Side-chain substitutions in an antibody Fv modelled against a UTRA domain

The antibody Fv covered a surface of a UTRA domain-containing protein from Hyphomicrobiales in which helices and their connecting loops presented mostly nonpolar side chains, bordered by charged residues and the C-terminal strand. All structures and binding effects described here were calculated, and none was observed in an experiment.

Target sequence: MPVEIDRPVAGDEVVLLERTTPQRYREWLIALTGGIEGVPAEIRNRIPAPEEELKTLLARMLPGDELWLARSRRFEPTALIGNRGIAVVRNGHAVWYRIGMHH

Starting design: VH: EVQLVQSGAEVKKPGSSVKVSCKASGGSSDDIGINWVRQAPGQGLEWMGGILRFLKLANYAQKFQGRVTITADESTSTAYMELSSLRSEDTAVYFCARGERPGHQWLKIWGQGTMVTVSS VL: QSVLTQPPSASGTPGLRVTISCSGSSSNIGKSIVNWYQHLPGTAPKLLIHSNNKRASGVPDRFSGSKSGTSASLAISGLQSEDEADYYCAAAQFLGISYVFGGGTKLTVL

Modelled complex:
């Protein structure tokens, strides 16, 4: 059964980090692994296309919306508190959020 | 400490599918490979596949290619292994396991195991 | 795909040393780091050695591992009765999403 992974959020529930694109979001996730050079290219090519991976989130965007890298407001990674992800931003406020990684 | 908690034992008919879950408790901040290893009665350990959860990058043992699907749900910190077209030879204990940090190529943290019995 | 070959059984005398071999090929052990696992039926496997020769946390120093070319070896010195278990080598690659296990060795302590 599919699980809803895109969450509606109030603008103060997350902290916006920087504007992004689907491709830059994928690069950001790769950097969080420490890099994937140790995996052969034919296997690395199985990583989903960034637009396909984010297609339900992208479908929620209206004209003028932006994508932003974001984190949870409570964010203490050494205490395993918080998360990082990608948000749909409308008129300067996050309205949808997808967790890319938990802490 | 991080713990991996698996779903409970299952009894299945030949030809059906099984989906075993593996939930990380205590959180994880990094994309560390989650792997599935099984042991049939009287047999050795057998790797089935693994996944980098954040990237959704899965890799499978050739023996299981086409029958196994490994997926992840980051909203619940859970990985899944689904094995289809079950046969009696698939009766086994199924483990999930991972390393401690990104890039670790060893399995330090193991789930408790899930017994799957395939019988008519 | 290459198979890692271990002797199906081994035995040793308390207080002495036993070795367990693991033979592979250039496509697995030759390109990979080697792990060793201890397994008691009814429990999850336990990591003993990673990165060819590094002991995991909590593993006594009487366990050691080595790798040369396409072969690997686990040695247990000062053998004890609790060392009676199944032992598996494994070759790992690709950021820990590729593994090949050996067939396992049942160690008996006489």
């Amino acid at each position: 059964m599919p699980v809803e992974i895109d969450r509606p959020v109030a603008g103060d529930e997350v902290v916006l980090l920087e504007r992004t694109t689907p491709q830059r979001y994928r690069e950001w996730l790769i950097a969080l692994t420490g890099g994937i050079e140790g995996v052969p290219a034919e296997i690395r090519n199985r990583i989903p296309a960034p637009e396909e991976e984010l297609k339900t989130l992208l479908a929620r965007m209206l004209p003028g919306d932006e994508l932003w890298l974001a984190r949870s407001r409570r964010f203490e990674p050494t205490a395993l508190i918080g998360n990082r992800g990608i948000a749909v931003v409308r008129n300067g406020h996050a309205v949808w959020y997808r967790i890319g990684m938990h802490h | 400490e991080v713990q991996l908690v698996q779903s409970g034992a299952e009894v299945k008919k030949p030809g059906s599918s099984v989906k075993v879950s593996c939930k990380a408790s205590g959180g994880s901040s990094d994309d560390i490979g989650i792997n599935w290893v099984r042991q049939a009665p009287g047999q050795g350990l057998e790797w089935m596949g693994g996944i980098l959860r954040f990237l959704k990058l899965a890799n499978y043992a050739q023996k299981f290619q086409g029958r196994v699907t490994i997926t992840a749900d980051e909203s619940t910190s859970t990985a899944y292994m689904e094995l289809s077209s079950l046969r009696s030879e698939d009766t086994a204990v199924y483990f999930c396991a991972r390393g401690e940090r990104p890039g670790h190529q060893w399995l330090k943290i193991w789930g408790q195991g899930t017994m799957v019995t395939v019988s008519s | 795909q290459s198979v890692l070959t271990q002797p199906p059984s081994a035995s040793g005398t308390p207080g002495l040393r036993v070795t367990i071999s693991c033979s592979g090929s250039s496509s697995n052990i030759g390109k990979s780091i080697v792990n060793w696992y201890q397994h008691l039926p009814g429990t999850a496997p336990k990591l003993l050695i990673h990165s060819n020769n590094k002991r995991a946390s909590g593993v006594p120093d009487r366990f050691s591992g080595s790798k040369s070319g396409t072969s690997a070896s686990l040695a247990i010195s000062g053998l004890q009765s609790e060392d009676e278990a199944d032992y598996y080598c494994a070759a790992a690659q690709f950021l820990g999403i590729s593994y090949v296990f050996g067939g396992g060795t049942k160690l008996t302590v006489l």

Residues were numbered sequentially along each chain. In the starting model, CDR-H2 supplied most of the contacts, spanning target L29 to E53 and reaching M101, while CDR-L3 covered target I36, V39, P40 and I43. CDR-H1 lay beside target T33 and the C-terminus. Each trial was built on and compared with the best design so far, termed the reference, which was initially the starting design.

Trial 1 introduced VH A58L in CDR-H2, where the alanine only grazed target R46. Predicted binding was weaker. The variant could not be placed reliably on the target, so its contacts were unknown. Leucine may have been too bulky for this site, although so marginal an original contact offered little explanation.

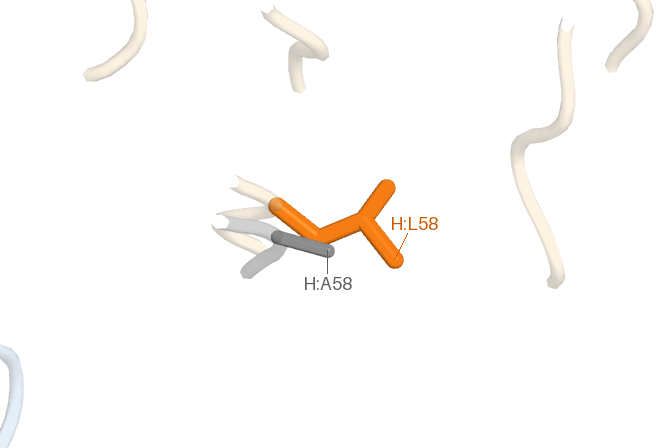
VH A58L is shown with the old side chain in gray and the new one in orange; target residues, blue in the close-ups, are too distant to appear here. Throughout, dashed lines are the polar contacts of just the one model drawn; some don't hold up in repeat predictions, and the text doesn't count them.

Trial 2 combined VL F94L/L95M in CDR-L3. The phenylalanine had rested against target V39, P40 and I43, and the leucine against target I36 and V39. The pair was predicted to be damaging, and no dependable model of the complex emerged. Both replacements were hydrophobic, which suggested that shape mattered on this patch as well, but their separate effects could not be resolved.

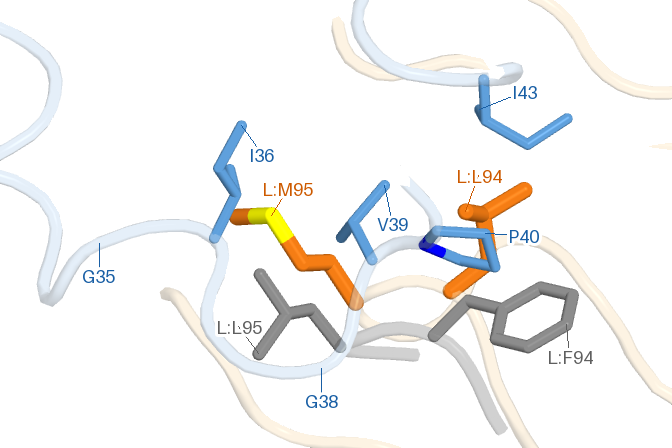
VL F94L/L95M is shown with target I36, V39, P40 and I43.

In trial 3, VH S28H/L55F altered a serine at the fringe of target H102 and H103 and a leucine lying against target L29, I30 and T33. This variant was predicted to bind worse, and its placement was uncertain. A rigid phenyl ring may have fitted the helix less well than leucine, though the histidine could equally have been responsible.

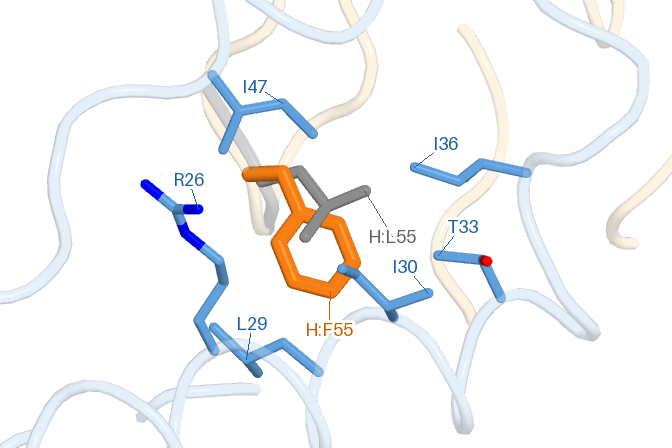
VH L55F, overlaid on the reference pose, is shown near target L29, I30 and T33.

Trial 4 tested VH K56T, replacing a lysine that contacted target P48 and E53. Predicted affinity was lower. No trustworthy binding geometry was obtained, but a short, neutral threonine would probably have lost both the reach to the proline and the charge complementarity with the glutamate.

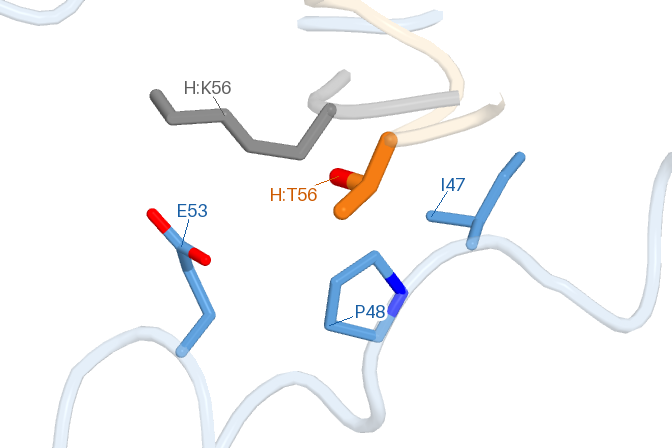
VH K56T, overlaid on the reference pose, is shown with target I47, P48 and E53.

Trial 5 made the substitution VH L57N, at a leucine nestled against target I43, R46 and I47. The change was predicted to be harmful and left the arrangement of the complex in doubt. Asparagine is close to leucine in size, but its polar amide was probably a poor partner for the isoleucines.

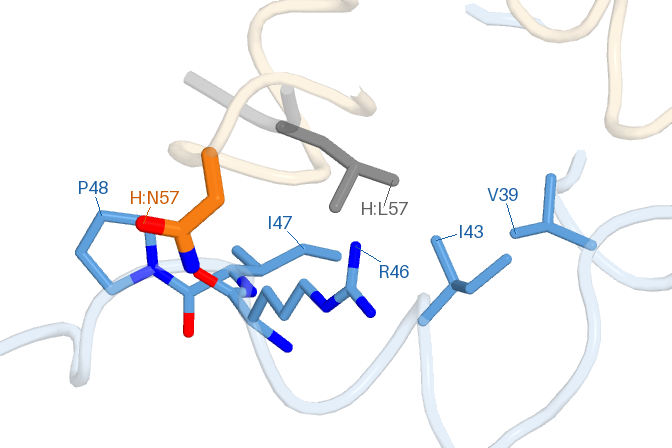
VH L57N, overlaid on the reference pose, is shown with target I43, R46 and I47.

In trial 6, VH K56F put an aromatic ring in place of the lysine beside target P48 and E53. Binding was predicted to be weaker, and the new contacts could not be established. Phenylalanine can stack on proline, but it offers no charge to a glutamate. Together with the threonine result, this suggested that nonpolar bulk could not stand in for the lysine.

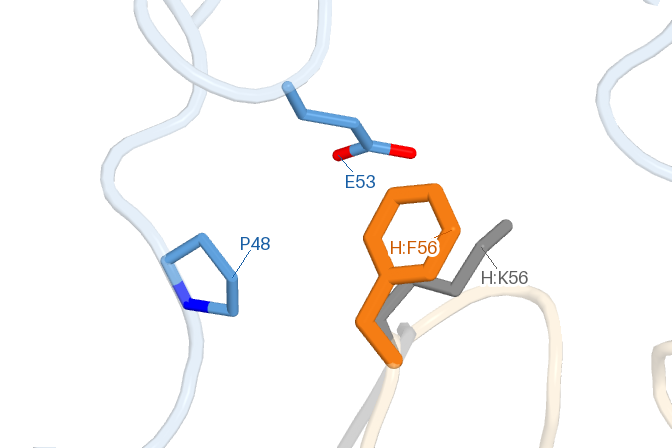
VH K56F is shown with target P48 and E53.

Trial 7 examined VH S28T, at the CDR-H1 serine that lightly brushed target H102 and H103. The substitution was predicted to be advantageous, and this variant became the reference. Threonine made the same marginal contacts. Elsewhere, VH D31 gained a main-chain hydrogen bond with the backbone of target L32, while VH K56 lost contact with target P48 and framework residue VH D73 with target V3. The branched side chain may have adjusted the loop conformation, since its own contacts did not account for the gain.

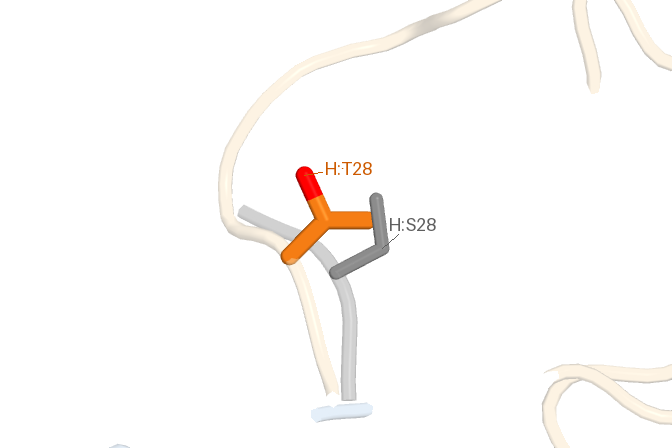
VH S28T is shown with the previous binder overlaid on the new pose and no target residue near enough to be drawn.

Trial 8, on the VH S28T background, introduced VH L57V at the leucine that met target I43, R46 and I47. Predicted affinity was much lower, and the modelling did not settle on a credible complex. Valine is hydrophobic but shorter, and it branches nearer the backbone. Taken with the asparagine result, this implied that the site required length as well as nonpolar character.

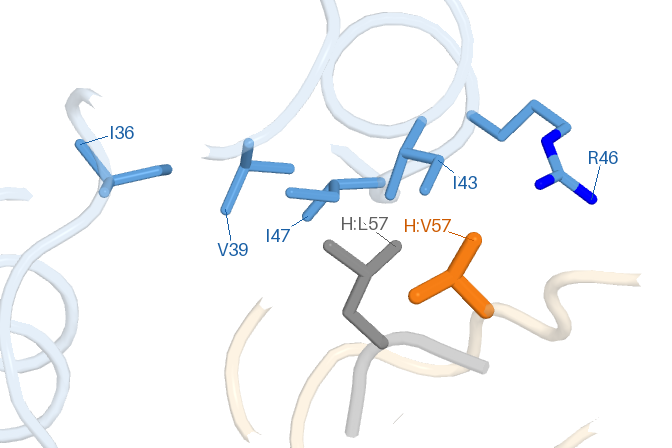
VH L57V is shown with target I43, R46 and I47.

Trial 9 tested VL L95F, where leucine lay on target I36 and V39. The variant was predicted to bind far worse and could not be positioned with confidence. The larger, flat ring may have been hard to accommodate against a stretch of target that ran close to the CDR-L3 loop.

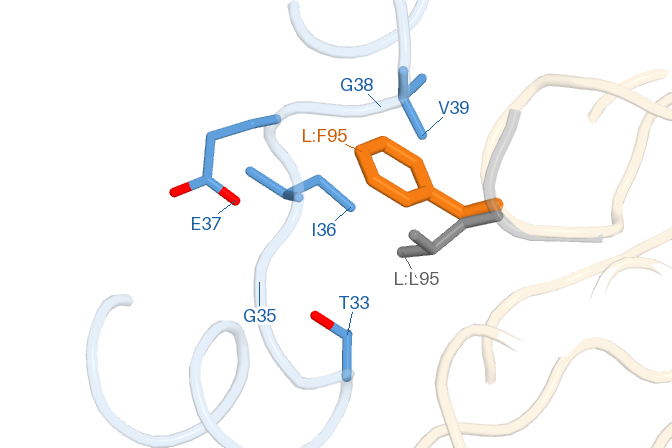
VL L95F, overlaid on the reference pose, is shown with target G35, I36, G38 and V39.

In trial 10, VH S29L replaced a serine in slight contact with target L32, M101 and H103. The substitution was predicted to be severely damaging. With no reliable structure, the cause remained unclear, but leucine may have crowded the target C-terminus or distorted CDR-H1.

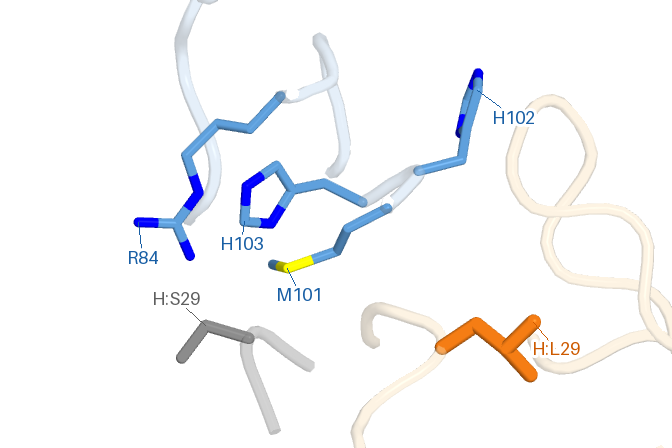
VH S29L, overlaid on the reference pose, is shown with target M101, H102 and H103.

Trial 11 combined VH D30S/D31E. VH D30 had scarcely reached target L32, whereas VH D31 contacted target L32 and T33 and shared a backbone hydrogen bond with the former. Predicted binding was much stronger, and the variant, now carrying VH S28T/D30S/D31E, became the reference. The Fv shifted on the target. VH S30 lay against target H102 and hydrogen-bonded to its backbone, including a main-chain pairing, while VH E31 contacted target M101 and hydrogen-bonded to H103. In addition, VH F54 gained contact with target T33, VH K56 regained target P48, and VH R101 in CDR-H3 formed a hydrogen bond to the backbone of target T78, although VH L55 left target L29. A small, neutral serine plausibly let the loop approach the C-terminal strand, and the longer glutamate could reach the terminal histidine. Neither substitution was tested alone, so the gain was attributable only to the pair.

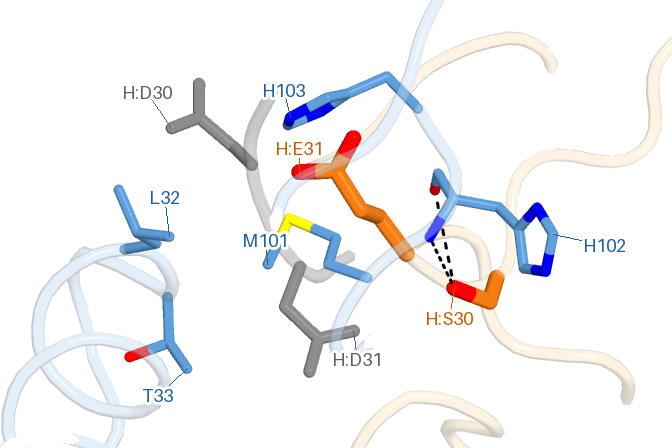
VH D30S/D31E is shown with target L32, T33, M101, H102 and H103.

Trial 12 applied VH S29N/L57G to this reference, in which the serine contacted target H103 and the leucine target I43 and I47. Predicted affinity fell sharply, and no convincing bound structure was found. Glycine removed the nonpolar side chain entirely, consistent with the other losses at VH position 57, but the asparagine may also have disturbed CDR-H1.

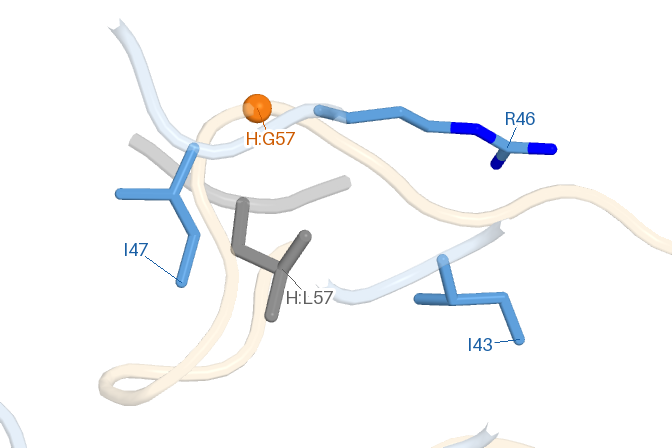
VH L57G, overlaid on the reference pose, is shown with target I43, R46 and I47.

Trial 13 examined VL F94L on its own. The phenylalanine now spanned target G38, V39, P40 and I43. The substitution was predicted to be very harmful, and the binding mode became uncertain. Leucine probably could not cover this patch as a broad aromatic ring did. It may therefore have contributed to the loss in trial 2, although the background there differed.

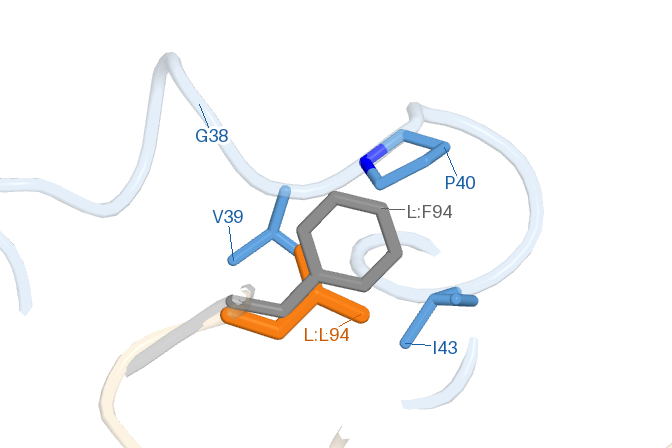
VL F94L, overlaid on the reference pose, is shown with target G38, V39, P40 and I43.

In trial 14, VH K56R exchanged one basic residue for another at a site where lysine lay on target P48 and formed a salt bridge with E53. The variant was predicted to bind much worse. The arginine lost both interactions and sat near the like charge of target R98. VH P102 also lost contact with target L80, and VL L95 with target G35 and I36. Positive charge alone thus appeared insufficient: the longer, bulkier arginine probably missed the geometry available to lysine and met repulsion instead.

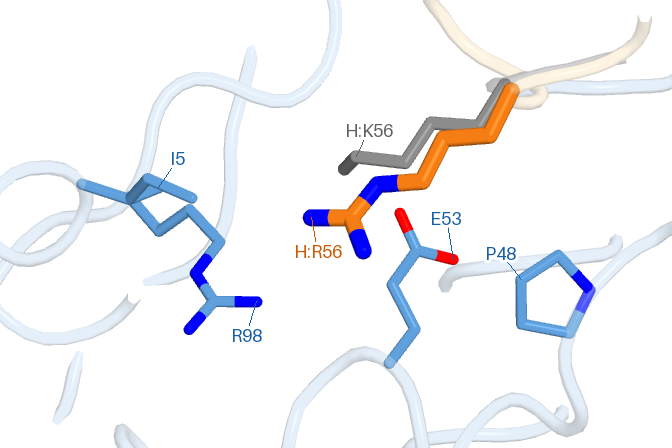
VH K56R is shown with target P48, E53 and R98.

Trial 15 introduced VL F94V at the phenylalanine covering target G38, V39, P40 and I43. Predicted binding was far weaker. Valine retained target G38 and V39 but no longer reached P40 or I43. The Fv also moved, separating VH P102 from target L80 and VL L95 from target G35. As with leucine, a smaller aliphatic side chain seemed unable to replace the ring, which may also have helped to orient the Fv.

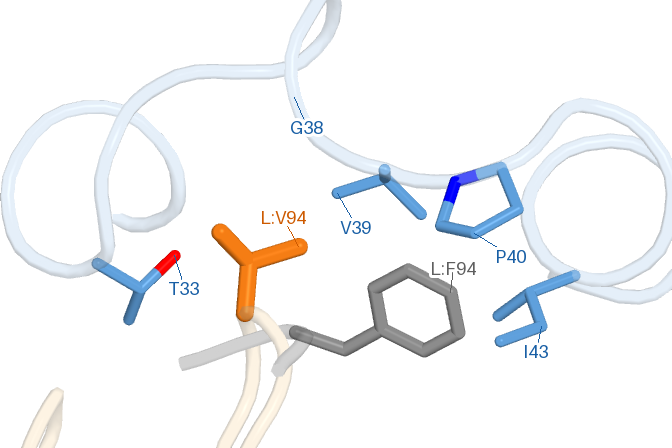
VL F94V is shown with target G38, V39, P40 and I43.

Trial 16 tested VH F54E, at a phenylalanine in contact with target L29, T33 and M101. The substitution was predicted to be tolerated, with about the same affinity, and the reference was retained. Glutamate kept contact with target T33 and M101 and added a hydrogen bond to T33. It did not reach target L29, but VH L55 did, and further contacts appeared between VH E31 and target H103 and between VH I51 and target P2. These gains may have offset the loss of the ring.

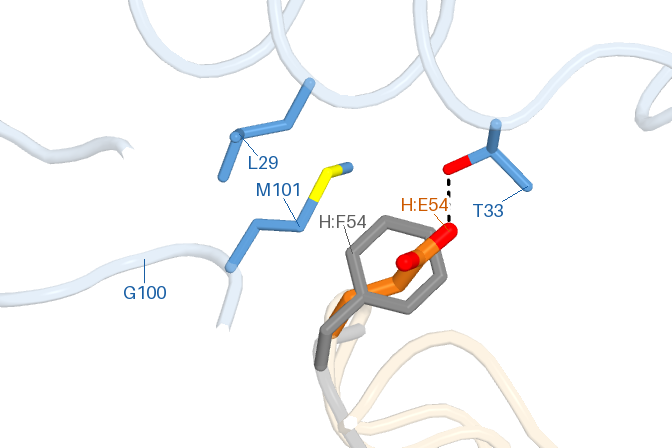
VH F54E is shown with target L29, T33 and M101.

The best design overall was that of trial 11, carrying VH S28T/D30S/D31E, all in CDR-H1. It was predicted to bind far better than the starting design, although confidence in its modelled interface was only moderate.

Final design: VH: EVQLVQSGAEVKKPGSSVKVSCKASGGTSSEIGINWVRQAPGQGLEWMGGILRFLKLANYAQKFQGRVTITADESTSTAYMELSSLRSEDTAVYFCARGERPGHQWLKIWGQGTMVTVSS VL: QSVLTQPPSASGTPGLRVTISCSGSSSNIGKSIVNWYQHLPGTAPKLLIHSNNKRASGVPDRFSGSKSGTSASLAISGLQSEDEADYYCAAAQFLGISYVFGGGTKLTVL

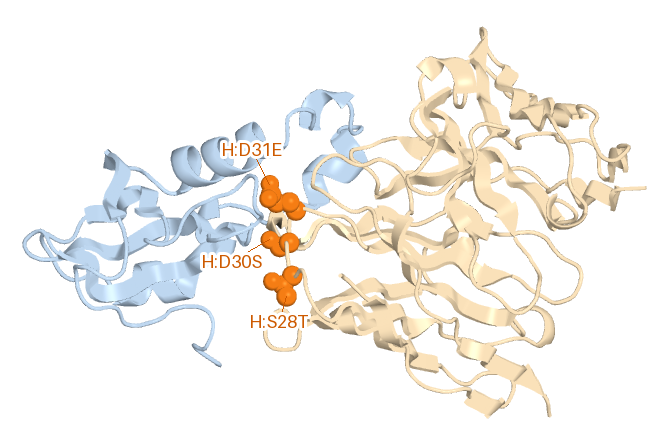
The final complex is shown with the target in pale blue, the Fv in pale orange and the side chains that differ from the start as orange spheres.

Overall, the predictions favored closely fitting hydrophobic residues over the target surface from G35 to I47: an aromatic ring at VL 94 across G38, V39, P40 and I43, leucine at VL 95 against G35, I36 and V39, and leucine at VH 57 against I43 and I47. Beside this patch, they favored lysine at VH 56, lying on target P48 and pairing with E53. At the target C-terminus, they favored serine at VH 30 together with glutamate at VH 31, hydrogen-bonding to H102 and H103, supported by threonine at VH 28. VH R101 and P102 completed the modelled interface at target T78 and L80 but were not varied, and VH 54 accepted either phenylalanine or glutamate. The predictions argued against smaller aliphatic residues at VL 94, phenylalanine at VL 95, shorter or polar residues at VH 57, leucine at VH 29 or 58, and threonine, phenylalanine or even arginine at VH 56.